# Recognizing a charged beta surface on single-stranded DNA-binding protein

A surface that mixes charged and nonpolar groups asks a binder to cover the greasy patches without stranding the charges beside them. This site on single-stranded DNA-binding protein posed that problem. It consisted mostly of beta strands, with tryptophan, tyrosine and valine side chains lying among arginines and glutamates.

Target sequence: MNSVQILGNLARDPEVRFTKTGRAVASFTVAATNTYFDSTTNEQKEQTAFINCVAWGKLGEAAGNLRKGSRCFVEGRLNTRSYETQDGQKRYVTEVVANFVGTSLDTQNTDSFGGGSSNFDNFGSSNDENIPF

Starting minibinder, 67 residues: DMFEDALDYAKKMMEENGLTLDQAEDKVDTMLEDEEKGYYSEKEPNPFFMMVMLQAIDYLKEEEANQ

All structures and outcomes described here were computational predictions, and none was tested in the laboratory.

The binder met the site with three helices and a loop. Helix 1 lay against target Y83, helix 2 reached from target K20 to W56, and the following loop ran past target R81. Helix 3 crossed the strands from target E95 to R17. Each step made one or more swaps in the current lead, the best design up to that point, and was judged against it.

## Step 1: E42D+K43E

The loop swaps E42D+K43E left the ranking about the same and were not kept. Binder position 42 only grazed target R81 and S82 with either acid. Position 43 stayed at the fringe of target S82, and as glutamate also brushed K90. Such marginal contact probably explained why even a charge reversal mattered little.

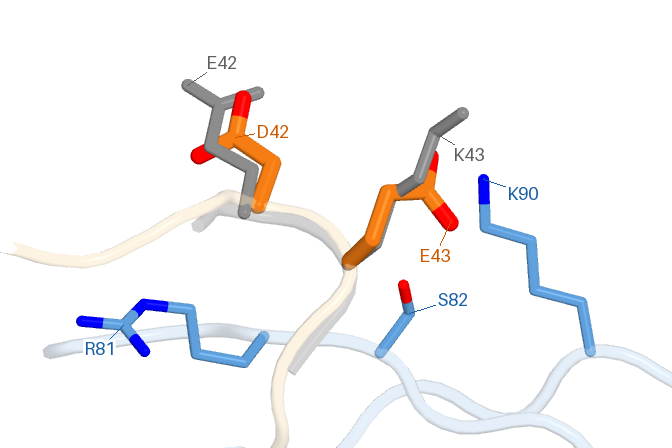
E42D+K43E, with old side chains in gray, new ones in orange, and target R81, S82 and K90 in blue. Dashes in these pictures mark polar contacts in a single prediction; the description keeps to bonds found in a majority of the models.

## Step 2: K12R+D34R

K12R+D34R was predicted to improve binding, and this design became the current lead. In helix 1, K12 had scarcely reached target T85, whereas R12 hydrogen-bonded to the backbone of target E84 and rested against Q86. Arginine's broad, donor-rich tip suits a backbone carbonyl. Position 34 in helix 2 had no stable target contact before or after, so R12 was the likelier contributor, although neither swap was tested alone.

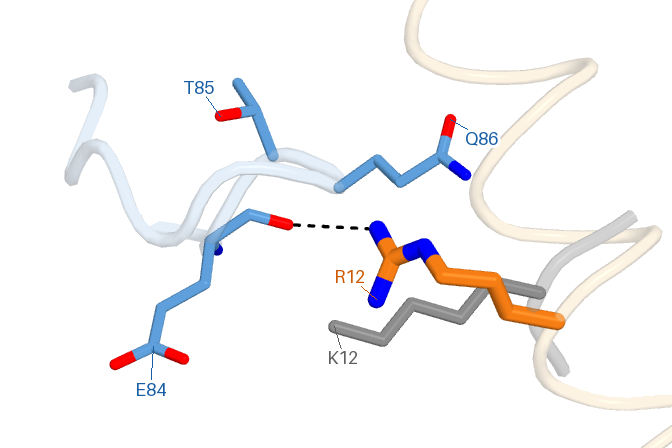
K12R with target E84, T85 and Q86.

## Step 3: D8F

D8F, in helix 1, was predicted to be harmless but brought no gain and was set aside. The aspartate had touched target Q86 and hydrogen-bonded to its backbone. Phenylalanine gave up that bond and lay against target T85 and Q86. Binder R12 lost its contact with Q86, and binder N46 its bond to the target N79 backbone, so gains and losses may have cancelled.

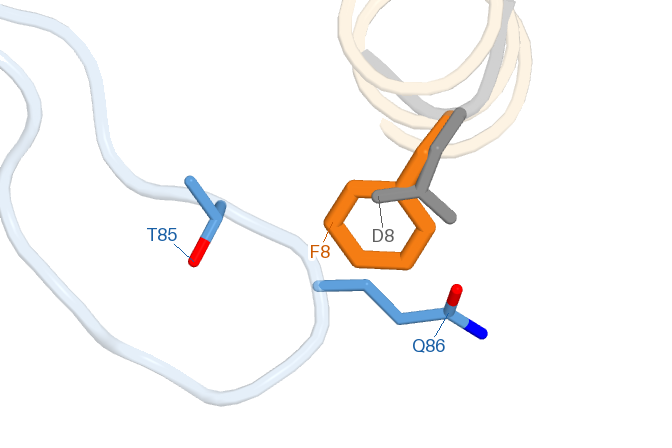
D8F beside target T85 and Q86.

## Step 4: E35L+E36F

With E35L+E36F in helix 2, the design ranked far lower and was dropped. Both glutamates had leaned on target W56, with binder E35 forming a salt bridge to target R81 and binder E36 one to target R23. L35 made no lasting contact, while F36 still touched R23 and W56 but offered no charge. Binder E25 and E33 also lost polar contacts. Nonpolar replacements seemed a poor match for this arginine-flanked tryptophan, but the damage could not be divided between them.

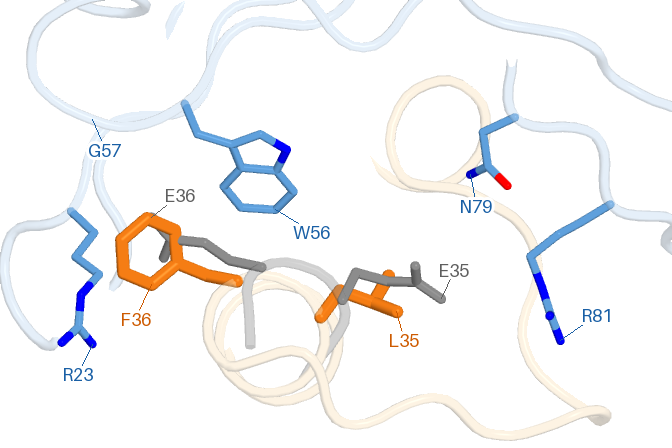
E35L+E36F among target R23, W56, N79 and R81.

## Step 5: L32V

L32V was predicted to impair binding severely, so leucine stayed. This helix 2 position touched target W56 with either side chain. Farther away, binder N46 exchanged its bonds to the backbone of target N79 and V93 for one to E95. Valine is shorter and branches nearer the main chain, and it may have met the tryptophan only by shifting how the binder sat.

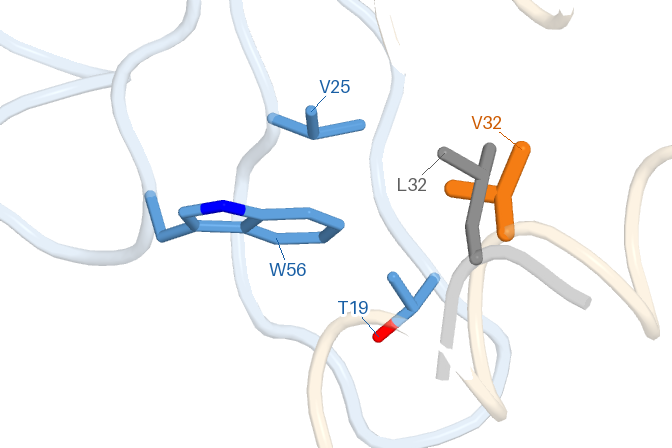
L32V near target T19, V25 and W56.

## Step 6: L32A

L32A ranked far below the current lead and was discarded. Alanine still touched target W56, but binder E33 lost its bonds to the target K20 and T21 backbone, and binder N46 its bond to target N79. New contacts from binder D29 and N46 did not compensate. Because alanine favors helices, the shared problem with valine was probably too little reach or bulk.

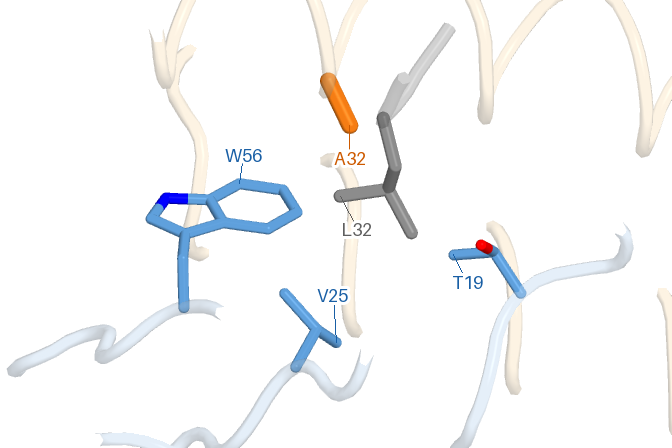
L32A near target T19, V25 and W56.

## Step 7: D29E+D58S

D29E+D58S made no appreciable difference to the ranking, and the current lead stood. Position 29 in helix 2 remained at the edge of target T19 and K20. In helix 3, S58 replaced a salt bridge to target R17 with a hydrogen bond, suggesting that a neutral polar partner could serve there. Binder E33 lost its bonds to the target backbone here too, so that loss alone was unlikely to explain the earlier setbacks.

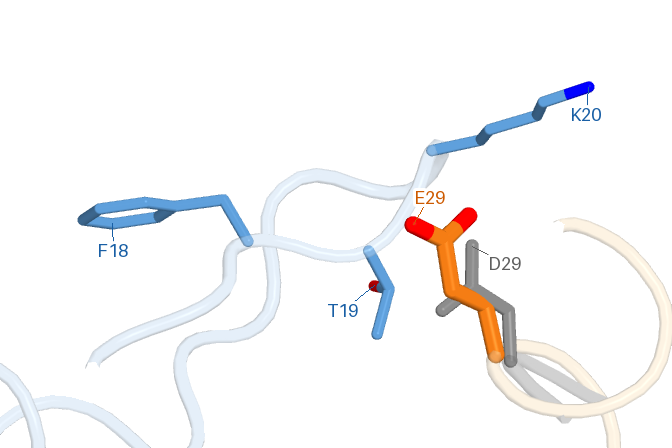
D29E alongside target F18, T19 and K20.

## Step 8: M51Y

The helix 3 swap M51Y was predicted to be very harmful and was rejected. Methionine had nestled among target E15, R17, V25 and S27. The tyrosine variant could not be placed reliably, leaving its contacts unknown. A rigid ring may have been unable to fit where the flexible chain had lain.

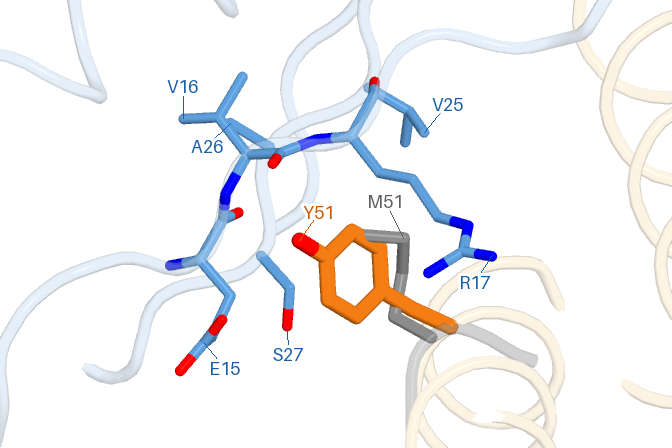
M51Y with target E15, R17, V25 and S27.

## Step 9: M51D

M51D ranked far lower, and methionine was retained. Aspartate formed a salt bridge with target R17 and a hydrogen bond to S27, but no longer touched V25. Binder L32 also came away from target W56, and binder E33 from target T19. The new polar bonds probably could not repay the lost nonpolar contact and the cost of stripping water from a carboxylate near target E15.

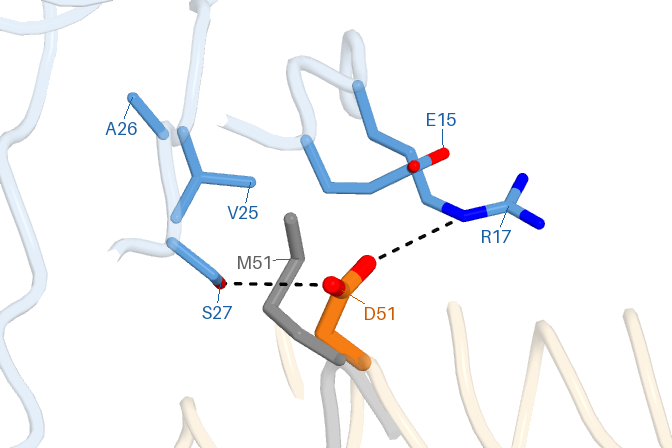
M51D with target E15, R17, V25 and S27.

## Step 10: E35L+N46F

A large loss of binding was predicted for E35L+N46F, which went no further. L35 lacked the salt bridge to target R81 and only skimmed W56. In the binder loop, F46 still lay against target R81, V93 and E95, but its ring could not reproduce asparagine's bonds to the N79 and V93 backbone. Binder Y9 also left target Y83. Either swap, or both, could have been responsible.

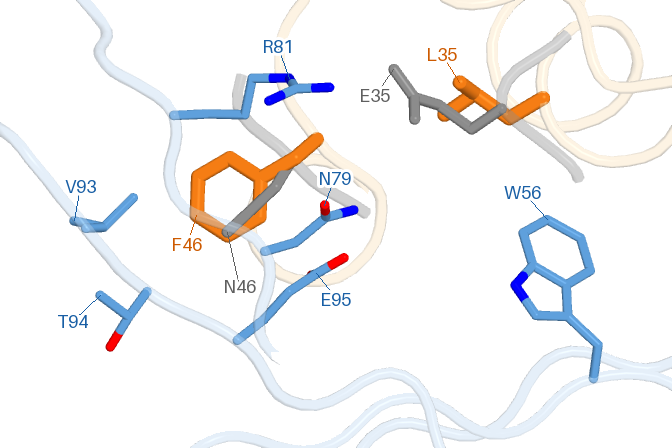
E35L+N46F amid target W56, N79, R81, V93 and E95.

## Step 11: L54F

L54F, in helix 3, ranked lower and was not adopted. Both side chains rested on target R17, so the local contact did not explain the result. In helix 2, E33 lost contacts with target T19 and K20 while binder D29 moved against K20, hinting that the larger ring disturbed the fit elsewhere.

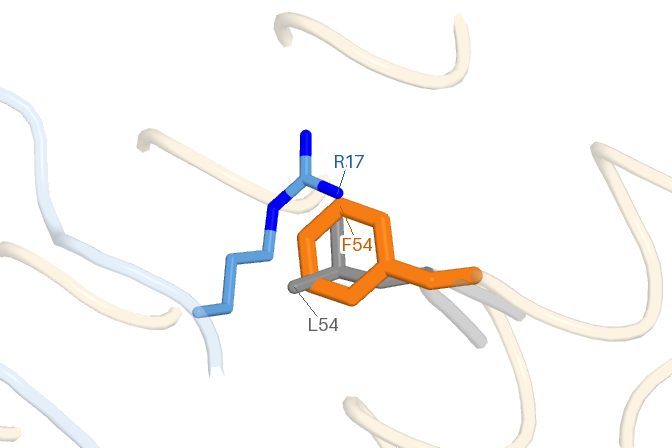
L54F next to target R17.

## Step 12: P47A

P47A was predicted to be helpful and joined K12R+D34R in the current lead. At the start of helix 3, proline had touched target W56 and E95. Alanine lay against target V54 and W56 and made a hydrogen bond from its own backbone to target E95. Proline lacks an amide hydrogen, so the swap plausibly worked by giving that carboxylate a new donor. Nearby, binder E35 gained a bond to target N79 but also came close to the like charge of E95.

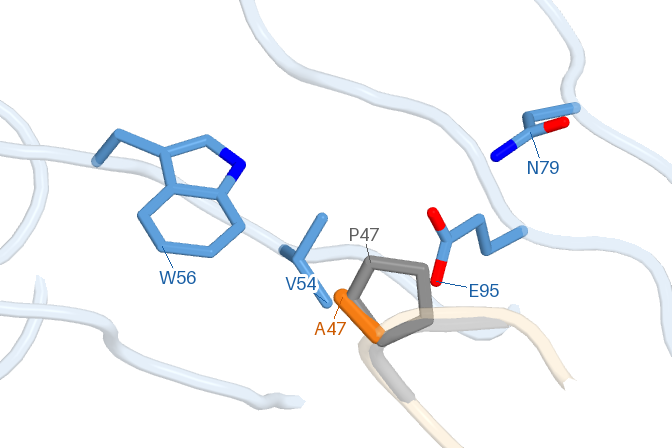
P47A with target V54, W56, N79 and E95.

## Step 13: D8P+Y9F+E33D+F49Y

The combination D8P+Y9F+E33D+F49Y ranked much lower and was abandoned. In helix 1, P8 retained only a glancing contact with target Q86, and F9 lost the packing on target Y83. The shorter binder D33 kept a bond to target T21 but lost T19, while binder Y49 kept target Y83 but lost V93. Proline may have distorted helix 1, although no single cause could be isolated.

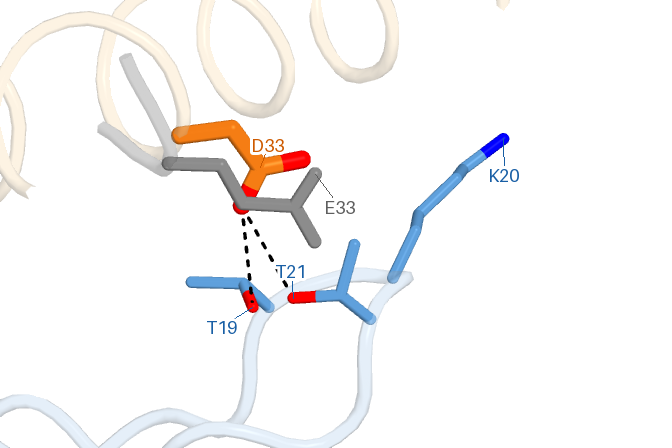
E33D beside target T19, K20 and T21.

## Step 14: E33Q+E35A+E44D+Q55M

E33Q+E35A+E44D+Q55M ranked higher, and all four swaps entered the current lead. Binder Q33 stayed against target T19 and T21 without the former hydrogen bonds. Binder A35 still touched target W56, giving up the links to N79 and R81 but also escaping the repulsion from E95.

In the binder loop, the backbones of D44 and E42 now bonded to target R81, and binder Y40 bonded to target N79. In helix 3, M55 lay on target E15 as glutamine had. Easing the charge conflict while the loop took over the polar partners was a plausible explanation, but the credit belonged to the set.

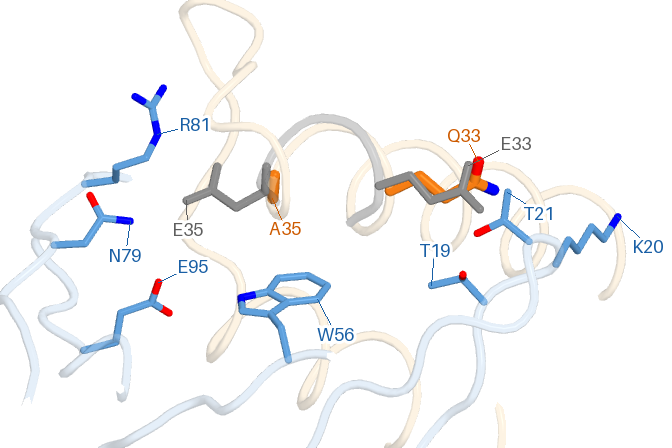
E33Q+E35A with target T19, T21, W56, N79, R81 and E95.

## Step 15: N46A+M55Q

N46A+M55Q was predicted to be roughly neutral and was not carried forward. Binder A46 touched only target V93, without asparagine's bonds to the target backbone, and the restored Q55 stayed on target E15. Binder L32, E36 and F48 gained packing on target V25, R23 and E95, respectively, which may have compensated. In this pairing, at least, the asparagine was dispensable.

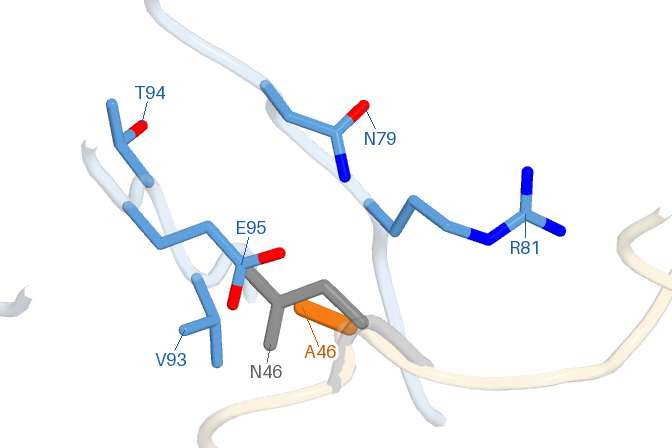
N46A near target N79, R81, V93 and E95.

## Step 16: M55I

M55I was predicted to impair binding greatly, and methionine remained. Isoleucine still touched target E15, and an unfavorable approach of binder D58 to that glutamate even disappeared, so the contacts did not account for the fall. One possibility was that a beta-branched side chain fitted this part of helix 3 less well than unbranched methionine or glutamine.

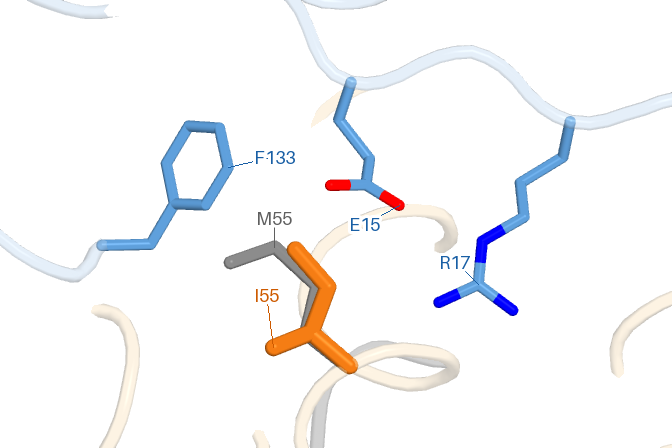
M55I with target E15, R17 and F133.

## Step 17: N46T+M51D

N46T+M51D ranked far lower, leaving the current lead unchanged. Binder T46 stayed against target R81, V93 and E95 but made no bonds to the target backbone. D51 traded methionine's broad contact, which included target V16, V25 and A26, for a salt bridge to R17 and a hydrogen bond to S27. Binder A35 also lost target W56. M51D had been very harmful alone in an earlier lead, making it the likelier cause.

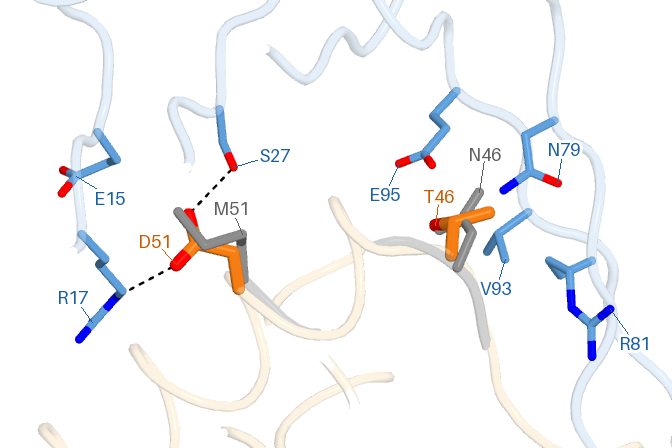
N46T+M51D with target R17, S27, R81, V93 and E95.

## The resulting design

The best design came from step 14 and ranked far above the start, with a confidently predicted interface. It carried K12R+E33Q+D34R+E35A+E44D+P47A+Q55M.

Final sequence: DMFEDALDYAKRMMEENGLTLDQAEDKVDTMLQRAEKGYYSEKDPNAFFMMVMLMAIDYLKEEEANQ

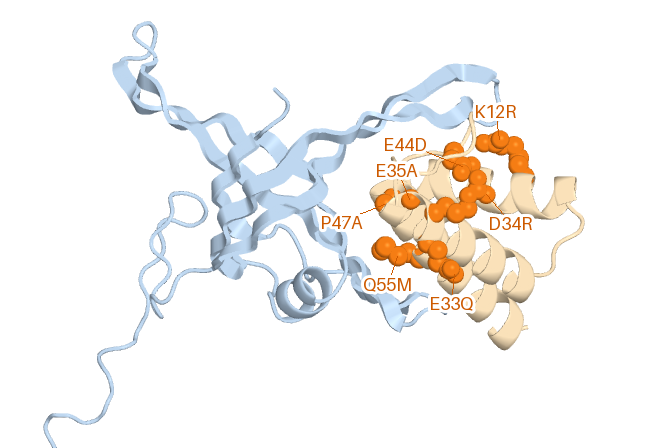
The whole final complex, with the target in pale blue, the binder in pale orange and side chains changed from the start as orange spheres.

## What this target asked of a binder

The predictions favored well-fitted nonpolar side chains at the center: binder L32 on target W56, and flexible M51 across the target strands bearing R17 and V25. Shortening binder position 32, or placing tyrosine or aspartate at 51, was very costly. Helix 3 also fared better with leucine than phenylalanine at 54, and with an unbranched chain at 55. Binder F48, never varied, covered target S27, N52 and V54, while binder Y9 and F49 met target Y83.

Around these contacts, the predictions favored hydrogen bonds involving backbone. Alanine at binder position 47 freed an amide for target E95, the binder loop presented its main chain to target R81, and binder R12 reached the backbone of target E84. Beside target W56, the preferred designs kept binder E36 paired with target R23 and had alanine or glutamate at binder position 35. Leucine there appeared only in pairs that ranked far lower.

Binder positions 29, 42, 43 and 58 tolerated the polar swaps tried, and position 8 accepted phenylalanine. The changes to avoid, on these predictions, were those that shrank, stiffened or charged the central nonpolar side chains, even when a new salt bridge came with them.